Q: The target is an alphaproteobacterial NifU N-terminal domain-containing protein of the NIF FeS cluster assembly system: MLDDIYNRRILELAADIPRLGRLEGPDASATAHSRLCGSTVTVDLALGPDDTVTDFAHEVRACALGQASSSLMARHVVGTSAEDLRRLREAVRSMLKEGAAAPDGRWADFAVLEPVRDFRARHASTLLTFDAVVDALDQIAAKRQAA

The starting minibinder is: MLAKELLEELLKIKSLNKNEFRKAFFKILAKNLDKYIELGYDDKEFEKILMKFADMNFDSKKTRKAIEKAYKIVNQ

Folding the sequences together gives this model.
């Protein structure tokens, strides 16, 4: 039971979350919130002209799974294109909700989240960081379209 | 008692600042879970307490209070 969803790696990721805080003058900020458990993730993004993330900060109020997800995001987001982040979010969402294969290759670290697939009540908390990042990317895209 | 030992370890870090408390809190949970699995323990009280702390939304103030409450209950 206990080791079905939590393991040493999940808890260590939750312990050591990079980039906690806020950015000065981000290109966009977004907050994702779960009504089910009350978790929130707020993300600040800076995006270069080539649509690659140049800086990232976040604030996380979540269970160990939400903390671990945010930790994974923070370790990979800088240097990643907006397109790849959108694909990553969809890969994780489909892994959890539709039983799709876990991410691989450069995204192999995110496979640690696969056991959450069987715990539907924790899907929302686990996905918050991905939702917030895509929201921030959508905001930036909209601003660039209007300019 | 595994639960009591976990809680005693958690009480030792209560005075840390917010960022160091988060790090220490989850490291203590990780270490104790790893040891529990490695040594083949089967202790429902420990499992319940560890699961409770992993499942709660981490908040420095609320989490410190939850540790104190759990310790008081176990120690009575």
């Amino acid at each position: 039971m206990l080791d079905d969803i939590y393991n040493r790696r999940i808890l260590e990721l939750a312990a050591d979350i990079p980039r906690l805080g806020r950015l000065e003058g981000p290109d966009a900020s977004a907050t994702a919130h779960s009504r089910l458990c009350g978790s929130t993730v707020t993300v600040d993004l800076a995006l270069g002209p080539d649509d690659t993330v140049t800086d990232f900060a976040h604030e996380v109020r979540a269970c160990a799974l939400g903390q671990a997800s945010s930790s994974l995001m923070a370790r990979h987001v800088v240097g990643t294109s907006a397109e790849d982040l959108r694909r990553l979010r969809e890969a994780v969402r489909s892994m959890l909700k539709e039983g799709a294969a876990a991410p691989d290759g450069r995204w192999a670290d995110f496979a640690v989240l696969e056991p959450v697939r069987d715990f539907r009540a924790r899907h929302a908390s686990t996905l918050l960081t991905f939702d917030a990042v895509v929201d921030a990317l959508d905001q930036i895209a909209a601003k660039r379209q209007a300019a | 008692m595994l639960a009591k030992e976990l809680l005693e370890e958690l009480l030792k870090i209560k005075s840390l600042n917010k960022n160091e408390f988060r790090k220490a809190f989850f490291k203590i949970l990780a270490k104790n879970l790893d040891k529990y699995i490695e040594l083949g323990y089967d202790d429902k009280e420990f499992e319940k307490i560890l699961m409770k702390f992993a499942d709660m939304n981490f908040d420095s103030k609320k989490t410190r209070k939850a540790i104190e409450k759990a310790y008081k209950i176990v120690n009575q």

Where do they meet?

A: Binder helices 2 and 3 cover target Leu2, Tyr6, Leu11 and Ala15, and the following loop runs beside target Arg61 to Ala64. All structures and binding effects here are computed, not measured, and may be mistaken. Each candidate modifies the template, the best design so far. Mutated residues are always the binder's, and the partners they touch are the target's.

Q: Lys27, in helix 2, grazes Ala15. Tell me if Lys27Arg compromises binding.

A: It doesn't; predicted binding strengthens, and this becomes the template. Arg27 brushes Ala15 and Asp16, perhaps benefiting from the latter's negative charge.

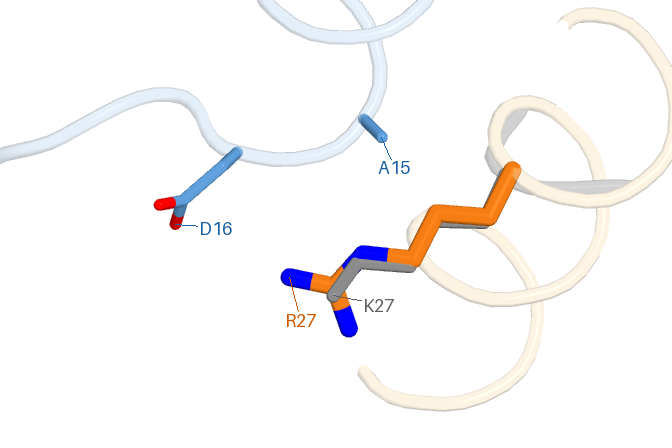
Lys27Arg, with the old side chain gray, the new orange, and target Ala15 and Asp16 blue. Only one of the repeated predictions is pictured each time, with dashes for its possible hydrogen bonds; the description keeps to bonds found in a majority of the models.

Q: Would Phe26Met + Arg27Ile + Ile37Tyr + Met51Leu hold more firmly? Phe26 nestles among Leu11, Ala14, Ala15, Ala64 and Gln67.

A: No, less firmly in the prediction. Met26 keeps only the alanines, Ile27 leaves Asp16, Tyr37 meets Leu2, and Leu51 meets Asp3 and Tyr6. Losing the broad aromatic ring at 26 may contribute.

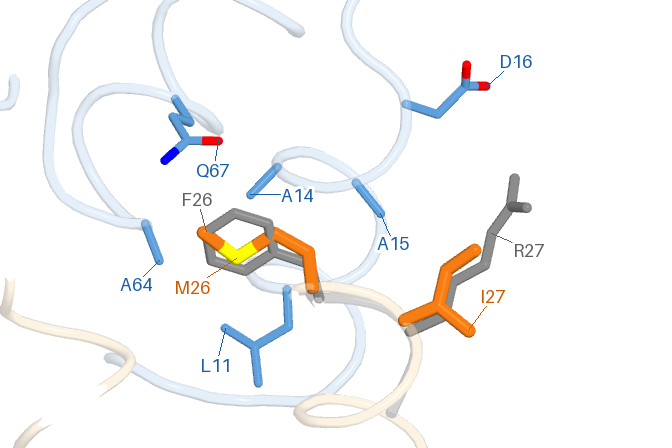
Phe26Met + Arg27Ile near target Leu11, Ala15 and Gln67.

Q: Does Lys23Ile + Lys31Tyr + Asp55Glu + Met56Leu stick better? Asp55, in helix 3, hydrogen-bonds to Tyr6 and pairs with Arg122; the others hardly reach the target.

A: No, predicted binding is far worse. The binder cannot be placed reliably, so blaming glutamate's extra length is only a guess.

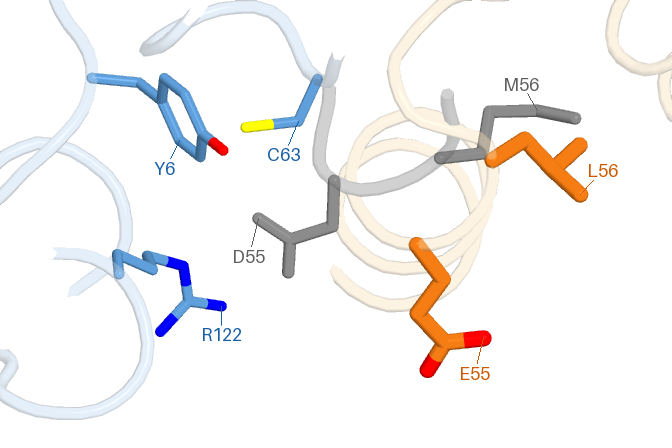
Asp55Glu + Met56Leu overlaid on the template's pose, with target Tyr6, Cys63 and Arg122.

Q: Loop residue Asp59 skims Arg61. Tell me if Asp59Glu compromises binding.

A: No, modelled binding is intact, though the template stays. Glu59 offers the same charge and similarly faint contact.

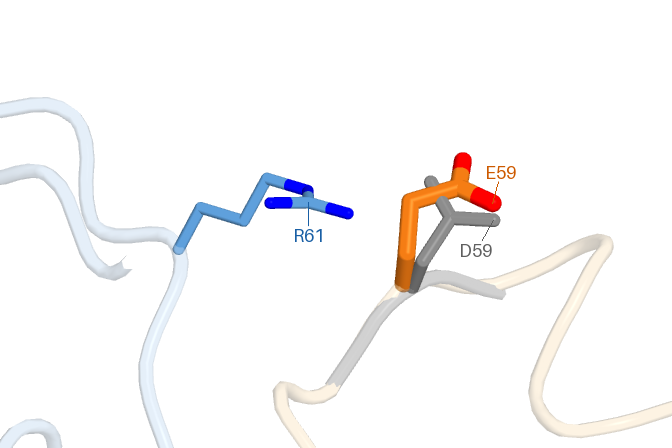
Asp59Glu beside target Arg61.

Q: Would Phe21Leu + Phe26Tyr + Asp34Glu + Asn57Pro grip more firmly? Phe21 has no lasting partner, Asp34 pairs with Arg8, and loop residue Asn57 hydrogen-bonds to Ser39 and the Cys37 and Cys63 backbones.

A: Yes, more firmly by prediction, making this the template. Tyr26 keeps the ring's packing and hydrogen-bonds to Gln67, while Glu34 retains the salt bridge. Pro57 gives up asparagine's bonds but rests on Ala62, possibly stiffening the loop. No single mutation can be credited.

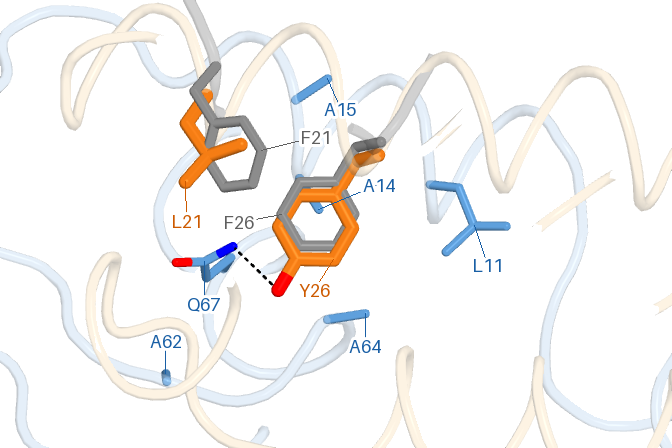
Phe26Tyr + Phe21Leu with target Leu11, Ala64 and Gln67.

Q: Does Ala54Leu + Asp55Gly + Pro57Met improve binding? Ala54 lies against Tyr6 and shares a backbone hydrogen bond with Ala64.

A: No, computed binding is far worse. Leu54 reaches Leu11 and Met57 reaches Arg61, but Gly55 loses Tyr6 and the Arg122 salt bridge, which may outweigh the added packing.

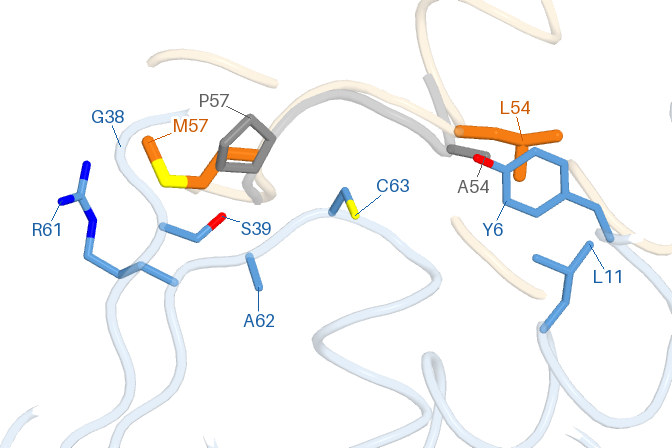
Pro57Met + Ala54Leu near target Tyr6, Leu11, Arg61 and Ala62.

Q: Tell me if Lys18Glu + Met51Gln + Ser60Pro compromises binding. Met51, in helix 3, leans on Leu2 and Tyr6; the others lack steady partners.

A: It doesn't; predicted binding strengthens, and the template takes all three. Glu18, in helix 2, forms a salt bridge with Arg61, which Pro60 grazes. Gln51 hydrogen-bonds to Asp3's backbone and side chain. Either polar gain could help.

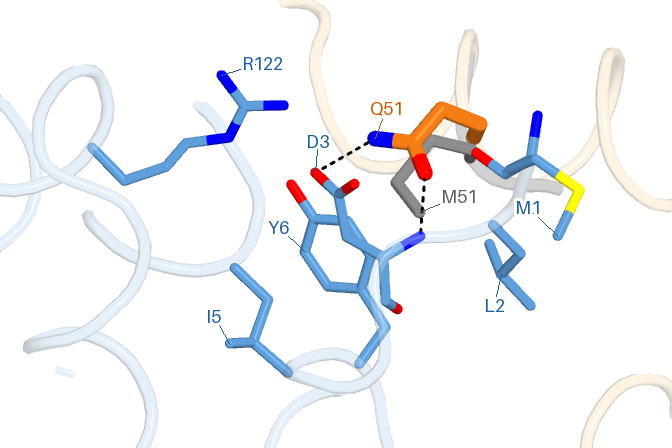
Met51Gln among target Leu2, Asp3 and Tyr6.

Q: Would Arg22Gln + Lys23His + Leu33Asn, all in helix 2, hold more firmly? Arg22 touches Ile17, Leu20 and Val60's backbone, Lys23 skims Ala15 and Asp16, and Leu33 covers Asn7 and Leu11.

A: No, less firmly as modelled. His23 gains contacts, but binder Asn33 and Tyr26 both leave target Leu11. Uncovering that hydrophobic side chain may be the cost.

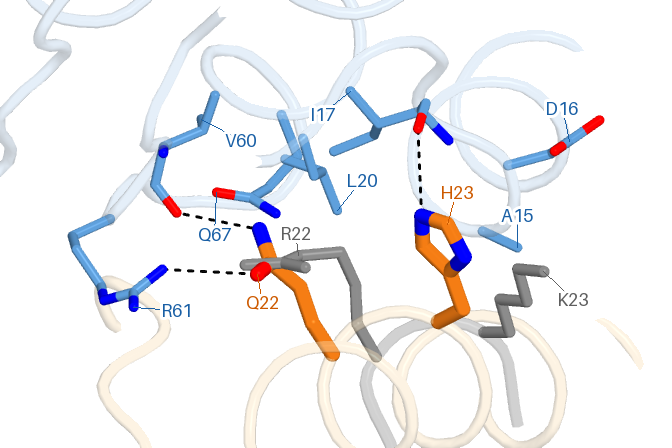
Arg22Gln + Lys23His near target Ile17, Leu20 and Arg61.

Q: Does Glu18Arg + Ala30Lys + Leu33Ile + Asp55Asn stick better? Ala30 sits against Arg8 and Leu11, and both acids pair with target arginines.

A: No, predicted binding is much worse. Arg18 puts positive charge beside Arg61, and neutral Asn55 still touches Arg122 but without a salt bridge. Lost charge pairing is a likely cause.

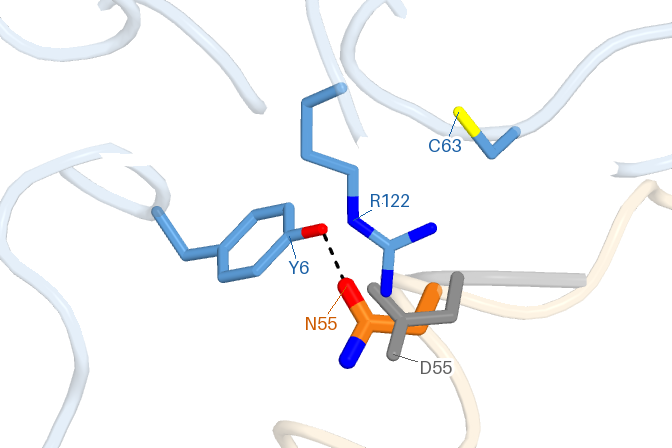
Asp55Asn with target Tyr6, Cys63 and Arg122.

Q: Tell me if Arg22Leu + Arg27Glu + Gln51Leu + Phe58Leu compromises binding. Arg27 now rests on Ala15, Gln51 bonds to Asp3, and Phe58's backbone bonds to Ala62.

A: Yes, severely, according to the prediction. Leu58 preserves the backbone bond, but Leu22 disengages and Leu51 cannot hydrogen-bond to Asp3. Those polar losses probably contribute.

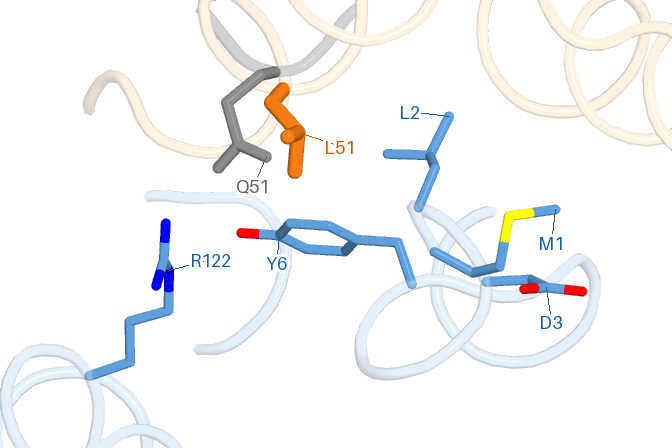
Gln51Leu near target Leu2, Asp3 and Tyr6.

Q: Would Leu33Phe + Asp55Lys + Pro57Phe grip more firmly? Leu33 covers Leu11, Asp55 pairs with Arg122, and Pro57 fits against Gly38, Ser39 and Ala62.

A: No, the expected hold is far weaker, and no dependable arrangement emerges. Lys55 might repel Arg122, or the rings might crowd the interface.

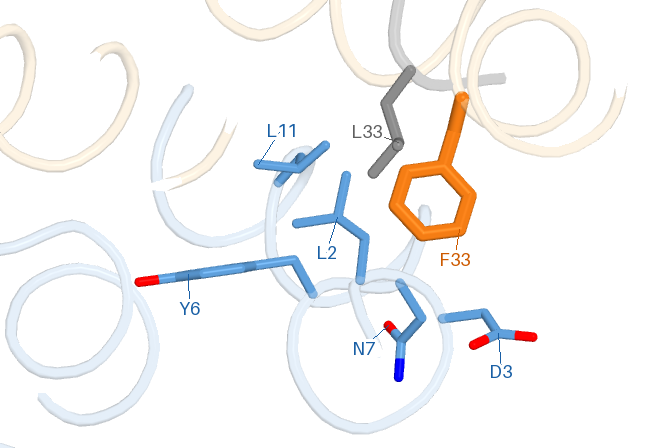
Leu33Phe with target Leu2, Asn7 and Leu11.

Q: Does Pro57Tyr alone improve binding at that Gly38, Ser39 and Ala62 patch?

A: No, modelled binding worsens. Tyr57 lies on Arg61 and Ala62, leaving Gly38 and Ser39, and binder Arg22 loses Ile17, Leu20 and Val60. Compact, rigid proline seems to fit better.

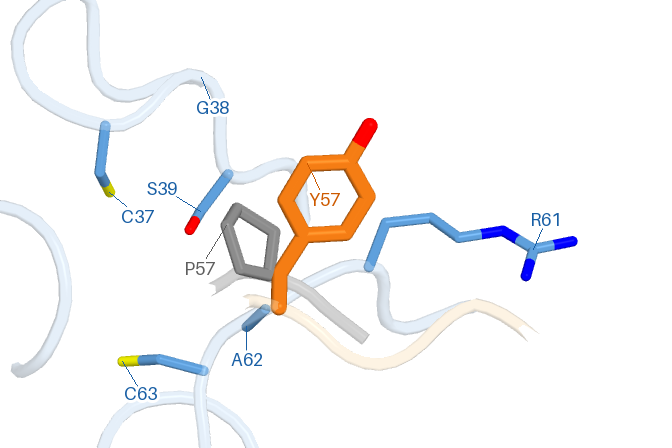
Pro57Tyr beside target Gly38, Ser39, Arg61 and Ala62.

Q: Tell me if Lys48Arg + Asp59Glu + Tyr71Ala compromises binding. Only Asp59 has a steady partner, now pairing with Arg61.

A: No, predicted binding is about the same, so the template stands. Glu59 keeps the salt bridge and the other two remain unengaged, which probably explains it.

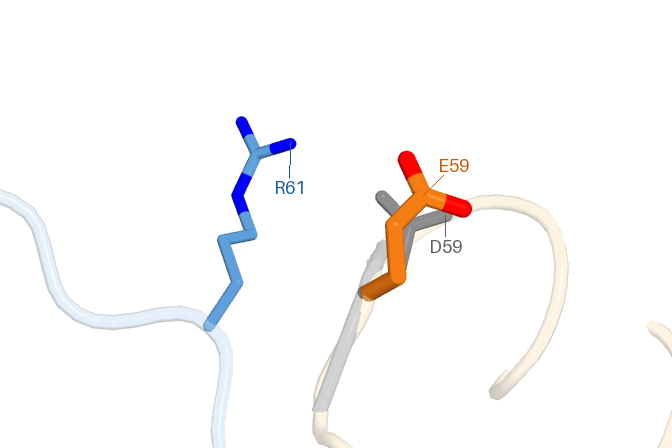
Asp59Glu next to target Arg61.

Q: Would Asn19Trp + Ala30Leu + Lys44Trp + Met56Phe hold more firmly? Ala30 meets Arg8 and Leu11; the rest make only glancing contact.

A: No, far less firmly as computed. Leu30 extends to Glu12, the aromatics gain nothing, and binder Arg22 slips off Ile17 and Leu20. Bulk at 30 may displace helix 2.

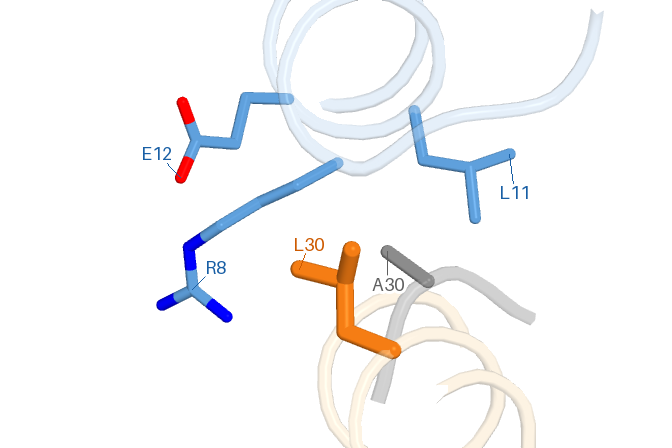
Ala30Leu with target Arg8, Leu11 and Glu12.

Q: Does Glu18Asp + Lys23Leu + Pro57Asp + Phe58Asp stick better? Glu18 pairs with Arg61, while Pro57 and Phe58 engage Ala62.

A: No, predicted binding drops sharply. Asp58 keeps the backbone bond, but Asp57 loses proline's packing, and Asp18 appears too short to hold Arg61.

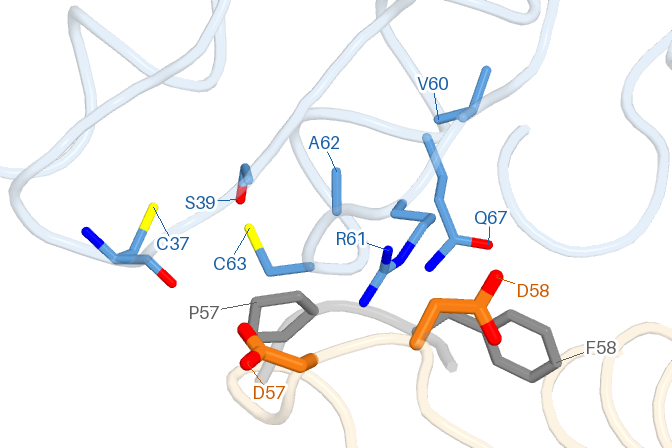
Pro57Asp + Phe58Asp near target Cys37, Ala62 and Gln67.

Q: Tell me if Asn19Leu + Lys23Ile + Ala30Lys compromises binding. Asn19 grazes Leu20, Lys23 skims Ala15 and Asp16, and Ala30 abuts Arg8 and Leu11.

A: Yes, modelled binding is compromised. Lys30 reaches Glu12, yet binder Tyr26 loses Leu11, again suggesting limited room at 30.

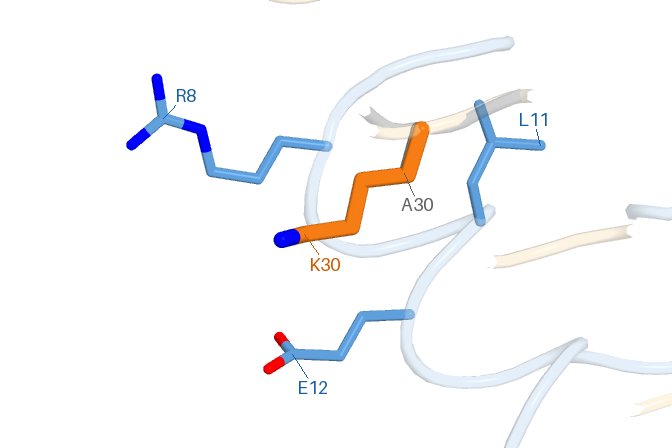
Ala30Lys with target Arg8, Leu11 and Glu12.

Q: With only Glu18Asn, replacing that partner of Arg61, would the binder hold more firmly?

A: No, far less firmly by prediction. Asn18 finds no lasting contact, and binder Arg22 leaves Leu20 and Val60. This lone mutation suggests that glutamate's charge and reach matter greatly.

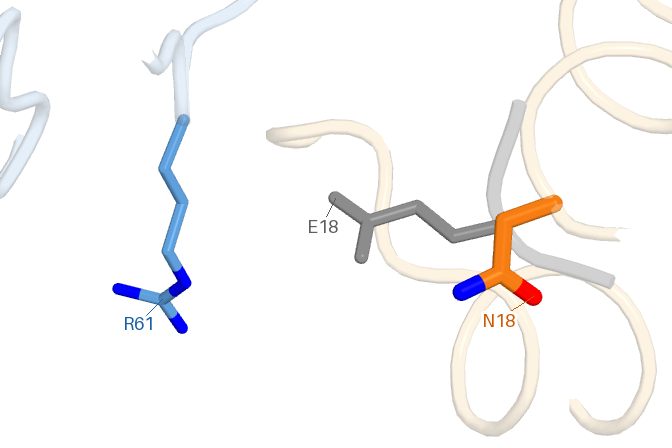
Glu18Asn near target Arg61.

Q: Leu50, in helix 3, touches Leu2. Does Leu50Phe improve binding?

A: No, computed binding stays roughly level, and the template is unchanged. Phe50 adds Tyr6 and Leu11, but binder Leu33 loses Leu11, so the changes may cancel.

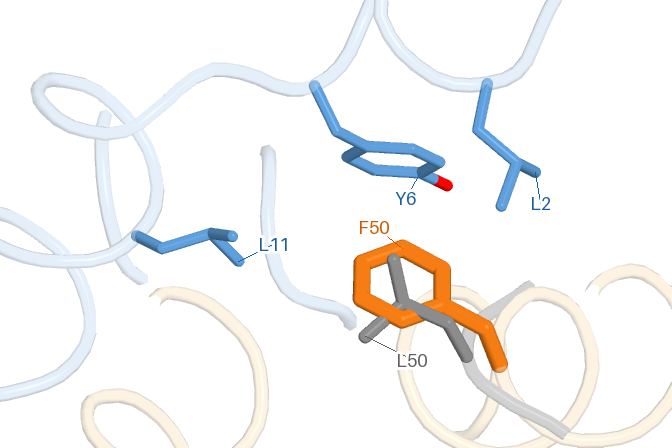
Leu50Phe among target Leu2, Tyr6 and Leu11.

Q: Tell me if Arg22Leu + Glu47Tyr + Ala54Met + Asp59Gln compromises binding. Their partners include Val60, Leu2, Tyr6 and Arg61, respectively.

A: Yes, predicted binding suffers. Leu22 loses the Val60 bond and Gln59 the salt bridge, while Met54 reaches Leu11 as binder Tyr26 leaves it. The new packing apparently cannot compensate.

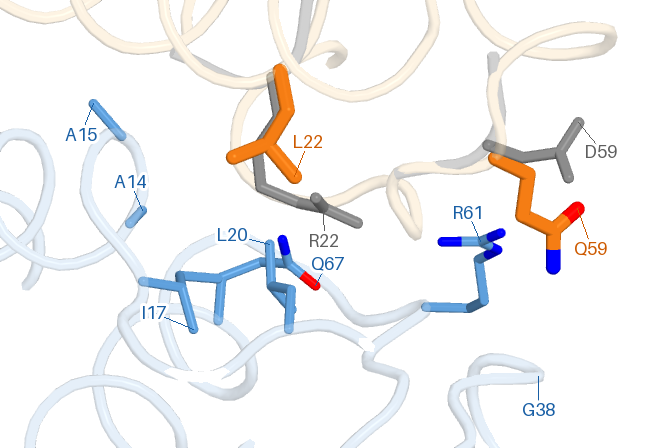
Arg22Leu + Asp59Gln near target Ala15, Ile17, Leu20 and Arg61.

Q: Which design is best overall?

A: The one carrying Lys18Glu + Phe21Leu + Phe26Tyr + Lys27Arg + Asp34Glu + Met51Gln + Asn57Pro + Ser60Pro, predicted to bind far better than the start: MLAKELLEELLKIKSLNENELRKAFYRILAKNLEKYIELGYDDKEFEKILQKFADMPFDPKKTRKAIEKAYKIVNQ

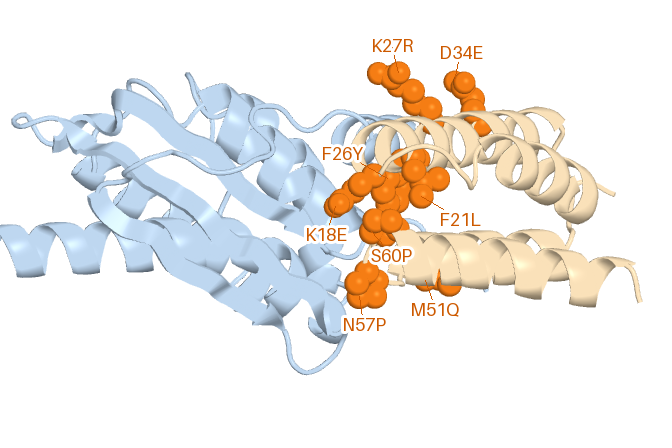
The final complex, with the target pale blue, the binder pale orange and mutated side chains as orange spheres.

Q: What does this target want from a binder?

A: The predictions favor acids facing its arginines: most clearly Glu18 at Arg61, alongside either acid at 59, Asp55 at Arg122 and Glu34 at Arg8. Around target Leu11, they favor an aromatic at 26, a small Ala30 and a hydrophobic Leu33. Binder Arg22 and Gln51 supply hydrogen bonds, arginine outperforms lysine at 27, and Pro57 suits the loop whose backbone meets target Ala62.

They disfavor shortening or neutralizing Glu18 and putting a large ring at 57. Replacing Arg22 or Asp55, or enlarging Ala30 or Ala54, also looks risky, though that evidence comes only from combined mutations.